Substitutions in a minibinder against a MoaD/ThiS family protein

The target is a MoaD/ThiS family protein from Anaerolineae. Its binding site is a largely hydrophobic strand surface that runs out to the C-terminus and is bordered by basic side chains.

Target sequence: MKVTVQFGAPLSRIIGERKTALTLAEGATVTDALDALRDRYPDFDAGLQGKGLRQPLDQVVYALFLNARPIPWERAAETLLRNGDRLSLFLPVAGG

Starting binder, 88 residues: GKFEKAANKLFDKLDKLSDDGVDQYADPEMDEDDPSLTAFVFKDGKVKKVFNVDSDGELRELDASDFGISESSLPKYNSPNYKVFRLN

A model of the two together, with the target as the first chain:
């Protein structure tokens, strides 16, 4: 199955691409997609944790969206993907 | 649904606005009754574009001059109630 991934800036600059496509096994989860991104992009985890930002953080900085809905990172391993799904990563706004 | 379709259109707009010096923020408000998504595009530390998608699927550009925040002011929300997700 195919899943598209969009990287919001500045993550896109750290990775070098604004978007990519993953080919995943049927039954793959969001964690499987994240693992594939880690394998493809050596700077992915650093970017996800705030490389290029002024703020030192000890955890993931980005919000994760599946088909435009935010999903909790802790649910990634149990969230199944379907062919044509869209994952997106954007900085969240603090203080809402 | 209508919200998701419009939010995907917003994400497509953000992709086309991604260039050097741009930082892109998305602020989902997933209220059961009125989900919405607001996106902020900063360039050179200043808010340049603001978009909103409401629960009816209306994608609107808001007046950026109504938003008096700089990108550097976002860290001031790093008090205990800021929205940076904590994950395993």
């Amino acid at each position: 199955m195919k899943v598209t991934v969009q990287f919001g800036a500045p993550l896109s600059r750290i990775i070098g691409e604004r978007k990519t496509a993953l080919t995943l096994a049927e039954g793959a989860t969001v964690t499987d997609a994240l693992d594939a991104l880690r394998d493809r992009y050596p700077d992915f985890d650093a970017g996800l944790q705030g490389k290029g930002l002024r703020q030192p953080l000890d955890q993931v900085v980005y919000a994760l969206f599946l088909n435009a809905r935010p999903i909790p990172w802790e649910r990634a391993a149990e969230t199944l993907l379907r062919n044509g799904d869209r994952l997106s990563l954007f900085l969240p706004v603090a203080g809402g | 649904g209508k919200f998701e379709k419009a939010a995907n259109k917003l994400f497509d707009k953000l992709d086309k606005l991604s260039d050097d010096g741009v930082d892109q923020y998305a602020d989902p408000e997933m209220d059961e009754d009125d989900p919405s998504l607001t996106a902020f595009v900063f360039k050179d530390g200043k808010v340049k574009k603001v978009f909103n998608v409401d629960s009816d699927g209306e994608l609107r550009e808001l007046d950026a001059s109504d938003f008096g925040i700089s990108e550097s002011s976002l860290p001031k929300y790093n008090s205990p109630n800021y929205k940076v997700f904590r994950l395993n």

All structures and effects on binding described here are estimates from a structure prediction model, plausible but unmeasured.

In the starting complex, the binder's first helix lays F11 against target F65, A68, S88 and F90. Binder Q24 and A26, in the first strand, pair with the backbone of target L91. Around this core, binder E4, D12, D15 and D23 form salt bridges with target R69, R86, R18/K19 and R13, respectively. Each step modifies the best design so far, called the baseline, and is compared with it.

Step 1 combines F11Y in the first helix with the loop substitutions P35E and Y82D, and predicted affinity falls sharply. The variant cannot be placed reliably on the target. Of the original residues, only F11 has substantial contacts, so a hydroxyl in its hydrophobic site is a plausible cause, although that change is not tested alone.

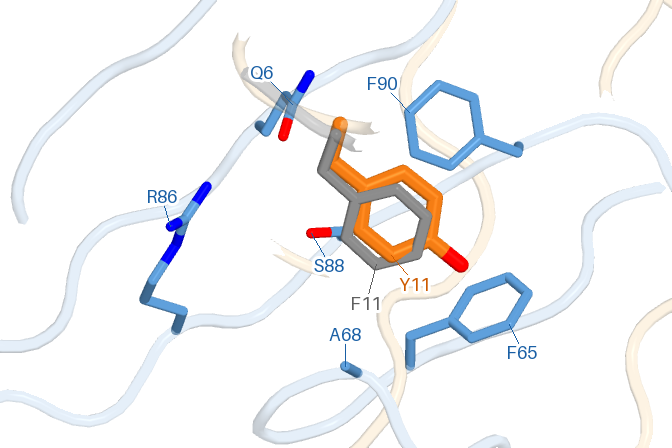
F11Y, laid onto the earlier pose, with the old side chain gray, the new one orange and target Q6, F65, A68, R86, S88 and F90 blue. Throughout, dashed lines are the polar contacts of just the one model drawn; the text counts only contacts that most of the models share.

Step 2 makes D27N, just after the first strand, and gives a predicted gain. Both side chains rest against target V93, but the pose shifts: binder L37 reaches target F65, and binder D44 forms a salt bridge with target R54. A neutral amide probably suits the nonpolar valine better than a carboxylate of similar size does. D27N is carried forward in the new baseline.

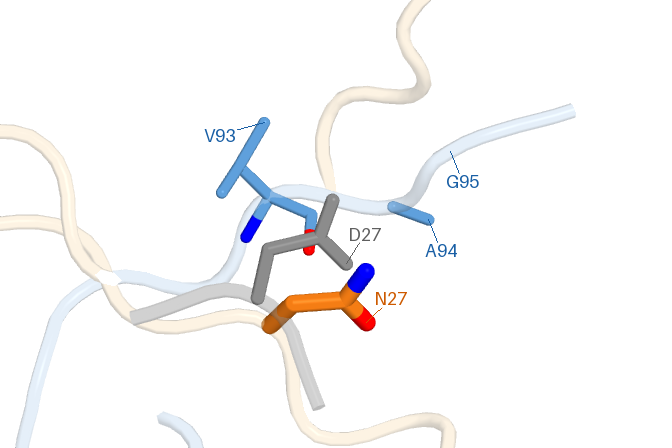
D27N beside target V93, A94 and G95.

In step 3, P28S ranks far worse. In the shifted baseline this loop proline lies against target A63 and P92, whereas serine contacts target P70. Binder A26 also loses its backbone pairing with target V93, suggesting that the rigid ring holds the end of the strand in place.

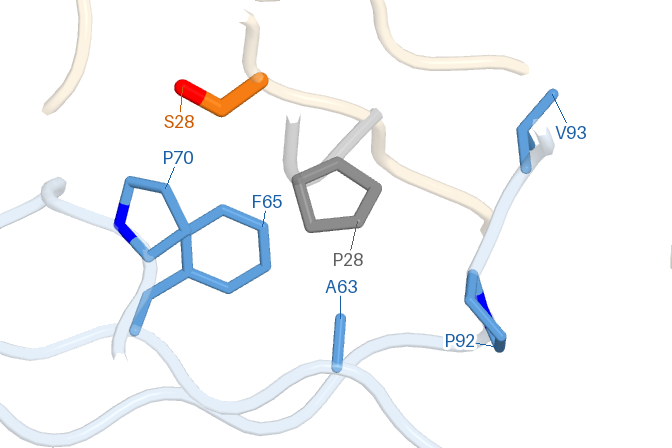
P28S among target A63, F65, P70, P92 and V93.

Step 4 introduces E29K and S72H in loops and R86D in the binder's last strand, for a predicted loss. H72 adds a hydrogen bond to target Q55. However, binder position 86 no longer touches target A94, and position 29 gives up its marginal contact with target A94 and G95. Loosening around the target's C-terminus may outweigh the new bond, though the three effects cannot be separated.

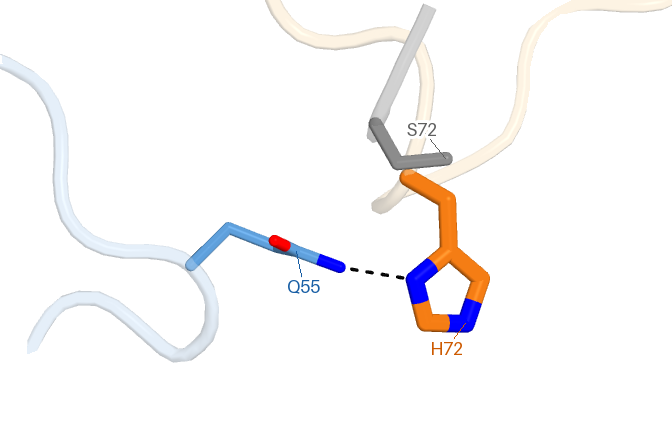
S72H next to target Q55.

F3M, in step 5, is expected to hurt binding severely. In the baseline, F3 leans on target R69 from the start of the first helix; with methionine, no dependable binding arrangement emerges. A flat aromatic ring may support the arginine in a way that a flexible chain cannot.

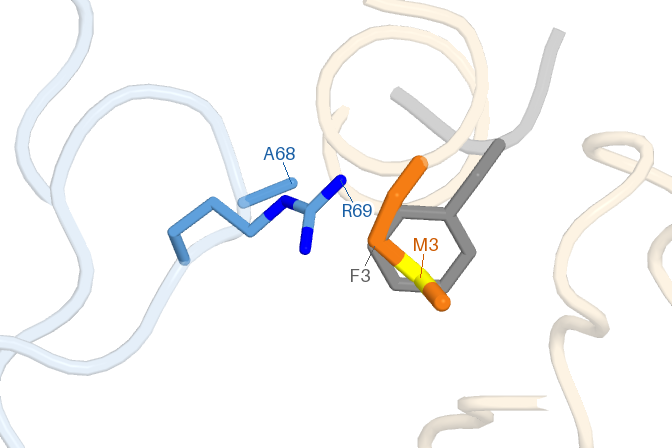
F3M, overlaid on the earlier pose, with target A68 and R69.

Step 6 tests Y82M, and predicted affinity is essentially unchanged. Methionine keeps this loop position's contact with target A63 and adds target P92, while the salt bridge from binder D44 to target R54 disappears. The ring appears dispensable here, but the baseline retains tyrosine.

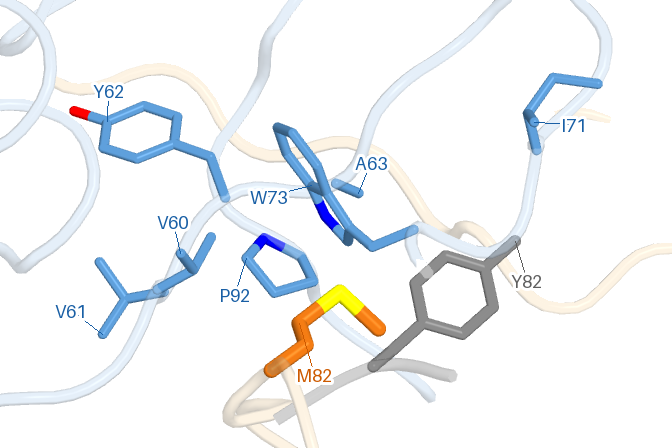
Y82M near target V61, A63, W73 and P92.

Step 7 brings together A7K and D12R in the first helix and F40I in the second strand, producing a large predicted loss. The binder's placement becomes uncertain. Previously, A7 grazes target A68, F40 contacts target V93, and D12 pairs with target K19 and R86. Repulsion between the added positive charges and this basic edge is a reasonable explanation, with a contribution from F40I also possible.

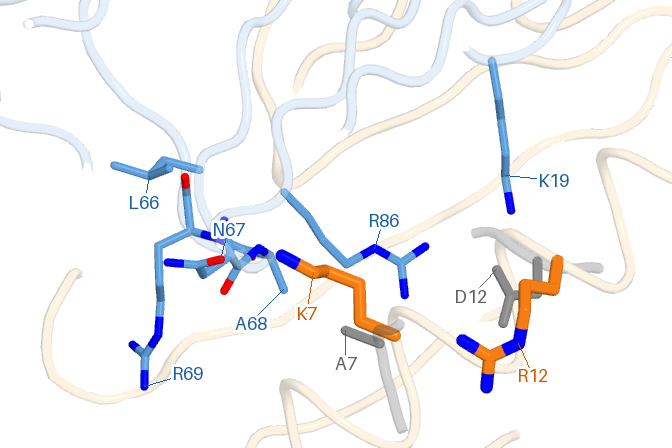
D12R and A7K, laid onto the earlier pose, near target K19, A68, R69 and R86.

With Y25W in step 8, the design ranks much worse. Tryptophan preserves this first-strand residue's contacts with target L91 and V93 and extends to target P92. Elsewhere, binder N8 and P35 lose touch with target R86 and R69, respectively. The local contacts do not explain the result, although the larger ring may disturb the wider fit.

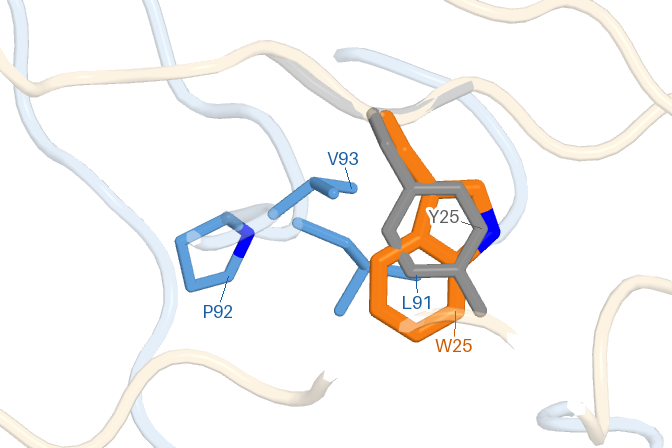
Y25W against target L91, P92 and V93.

Step 9, P28M, is predicted to diminish binding greatly. Methionine settles on target F65 and P70 in place of A63 and P92, the pose shifts, and the binder's first helix loses contacts with target R69 and R86. Since a small polar residue and a long hydrophobic one both fare badly, proline's shape and backbone constraint probably matter most.

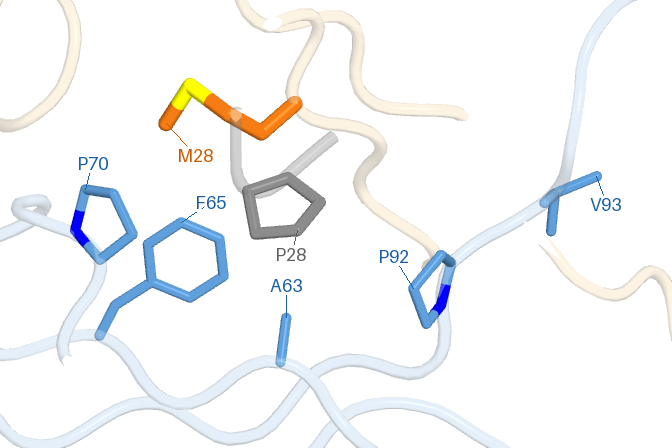
P28M with target A63, F65, P70, P92 and V93.

Predicted affinity falls with P35Q in step 10. The loop proline sits against target R69, which glutamine only brushes, and binder F3 loses its contact with the same arginine. Proline may help organize the binder around that side chain.

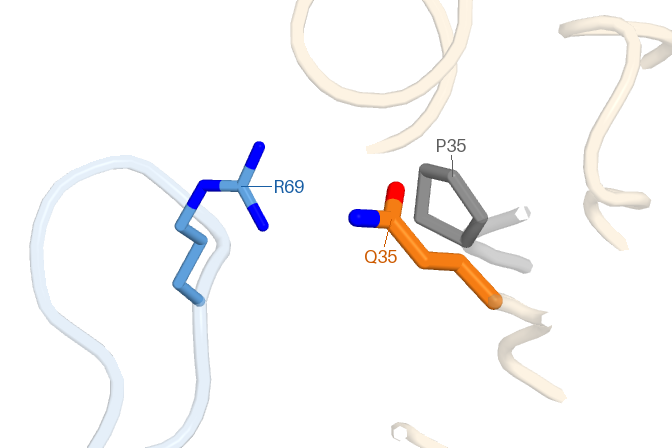
P35Q beside target R69.

Step 11 places K83Y in the last strand and ranks far worse. Lysine lies at the fringe of target Q59, V60, V61 and P92, while tyrosine retains only a faint contact with P92. The binder shifts, losing the hydrogen bond from its V22 backbone to target R13 and the contact between its D23 and target P10. Such light contacts at position 83 offer no clear reason for so large an effect.

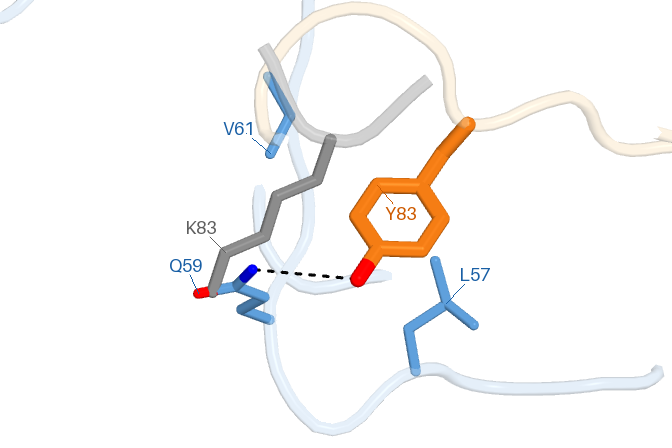
K83Y near target L57, Q59 and V61, with the old binder laid onto the new pose.

Step 12 combines E4K, E71T and K83N, and predicted affinity falls steeply. No well-defined complex results. E4K puts a positive charge where the first helix had a salt bridge to target R69, while binder E71, in the fifth strand, had only skimmed target R54 and Q55. Either the charge reversal or the removal of binder K83 could be responsible, and E71T cannot be excluded.

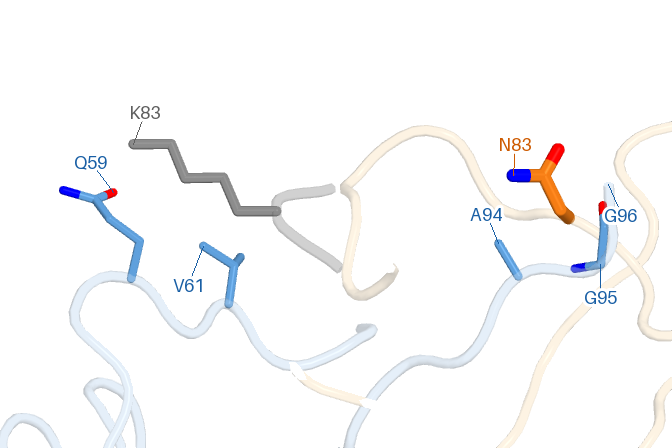
K83N, overlaid on the earlier pose, with target Q59, V61, A94, G95 and G96.

In step 13, E4M, F40E and D44N together rank level with the baseline and are not retained. M4 trades the salt bridge for packing against target A68 and R69, E40 largely withdraws from target V93, and loop residue N44 loses the link to target R54. In the shifted pose, binder N8 gains hydrogen bonds with target N67 and R86, which may compensate. Neither E4 nor F40 thus appears indispensable to the binder.

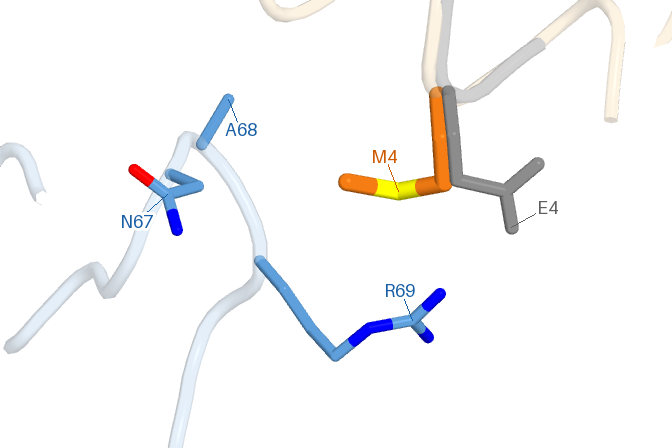
E4M near target N67, A68 and R69, with the old binder laid onto the new pose.

D15E, E29Q and K83L, made in step 14, bring a large predicted loss. The variant has no trustworthy position on the target. In the baseline, helix residue D15 lies against target R18 and K19 and forms a salt bridge with the arginine, whereas binder E29 and K83 are peripheral. The longer acid may fit poorly, but this is also another variant lacking K83, so the cause remains unresolved.

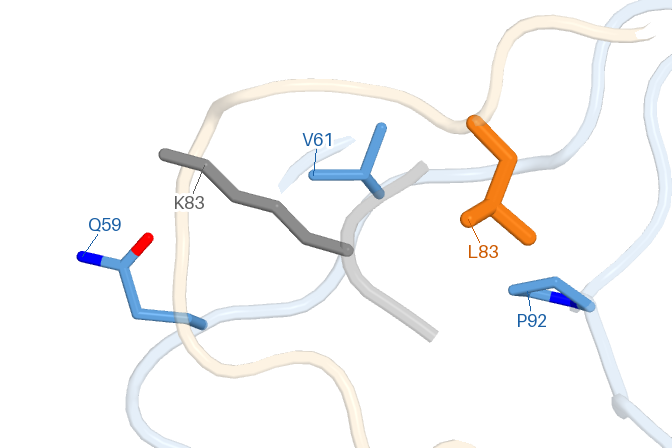
K83L, laid onto the earlier pose, beside target Q59, V61 and P92.

Step 15 makes Y25L, which is expected to hurt binding badly. Tyrosine covers target L91 and V93, and with leucine the complex is no longer modelled with confidence. Taken with Y25W, this suggests that hydrophobicity alone is insufficient and that the site prefers the size and shape of tyrosine.

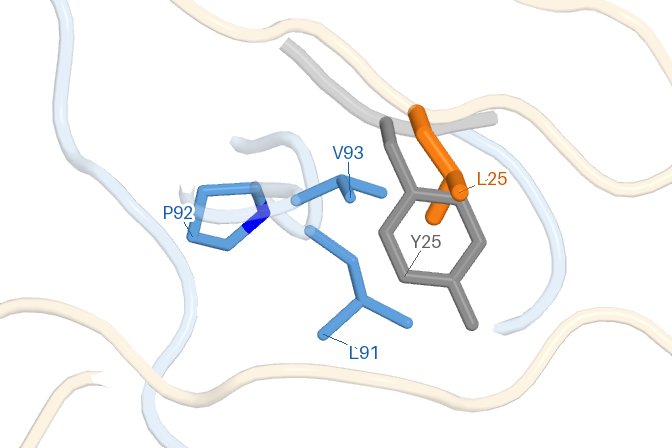
Y25L with target L91, P92 and V93.

E32G ranks worse in step 16. The backbone of this loop residue hydrogen-bonds to target R69 in the baseline, but glycine makes no lasting contact. Binder F3 also leaves that arginine, and binder Q24 loses its backbone pairing with target L91. The loop may adopt a different shape without glutamate.

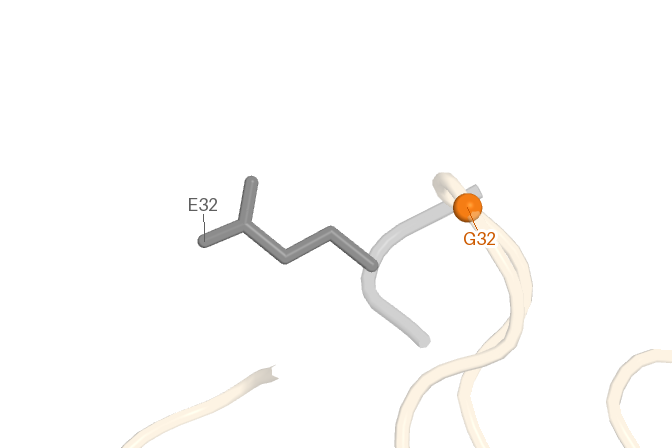
E32G, with the old binder laid onto the new pose and no target residue near enough to draw.

Step 17 tests E32S and yields a predicted loss. The bond to target R69 again disappears, along with the backbone pairing of binder Q24 and A26 with target L91 and V93, respectively. Glycine's unusual flexibility cannot account for both results; more likely, the glutamate side chain indirectly helps position the loop.

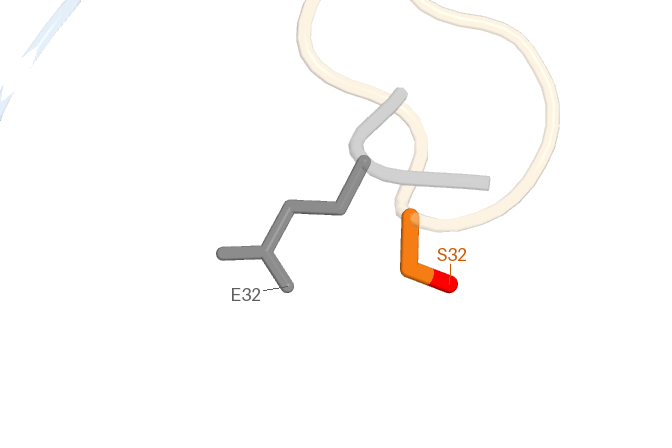
E32S, with the old binder overlaid on the new pose and no target residue within drawing range.

Step 18 combines N8M, S18Q and L74K, and predicted affinity rises. In the first helix, M8 keeps the contact with target R86 and spreads onto target N67 and A68. In the following loop, Q18 still touches target R18, adds packing against target A9, and hydrogen-bonds to target S12 and the backbone of target F7. Loop residue K74 gives up leucine's glancing contact with target V93.

The longer side chains at binder positions 8 and 18 plausibly reach surface that the shorter ones miss, although no substitution is isolated. The predicted gain comes despite the loss of the binder L37 and D44 contacts acquired in step 2. All three substitutions are kept.

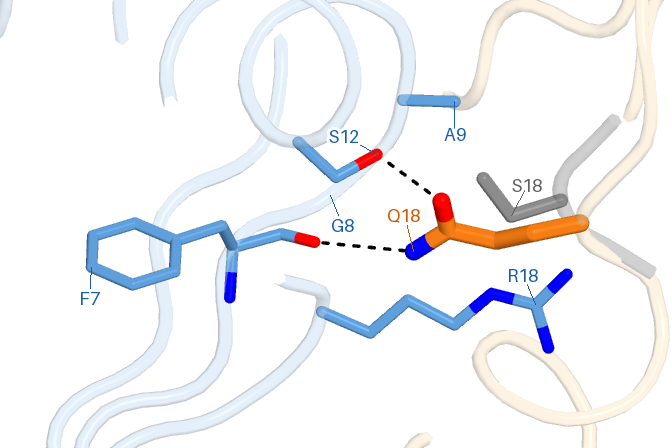
S18Q among target F7, G8, A9, S12 and R18.

The best design overall carries N8M, S18Q, D27N and L74K. It ranks far better than the starting binder, and its interface is predicted with confidence.

Final sequence: GKFEKAAMKLFDKLDKLQDDGVDQYANPEMDEDDPSLTAFVFKDGKVKKVFNVDSDGELRELDASDFGISESSKPKYNSPNYKVFRLN

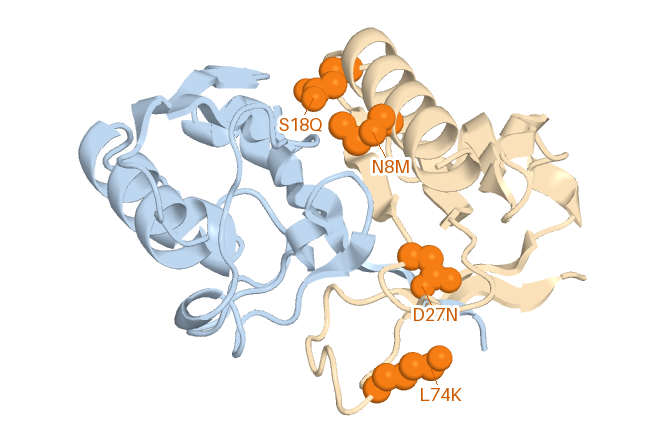
The whole final complex, with the target pale blue, the binder pale orange and the side chains that differ from the start as orange spheres.

The predictions favor a binder that pairs with the target's C-terminal strand and covers the hydrophobic surface beside it. In the final complex, binder Q24 and A26 make backbone bonds across target A9, L91 and V93, and binder K83 and F85 continue the pairing at target A94 and G96. Nonpolar side chains at binder F11, L14 and A26 cover the patch around target F65 and F90. Single substitutions support phenylalanine at binder position 3, tyrosine at 25, neutral asparagine at 27, proline at 28 and 35, glutamate at 32 and lysine at 83. Position 82 accepts either tyrosine or methionine.

At the basic rim, the favored design keeps acids at binder positions 4, 12, 15 and 23, with a long nonpolar side chain at 8 and a long amide at 18, though the evidence here comes from contacts and combined changes. The predictions argue against replacing the binder's interface prolines at 28 and 35, reshaping its aromatics at 3 and 25, or assuming that a lightly contacting residue such as K83 is free to vary. More tentatively, they discourage a hydroxyl on binder F11 and positive charges facing target K19, R69 and R86.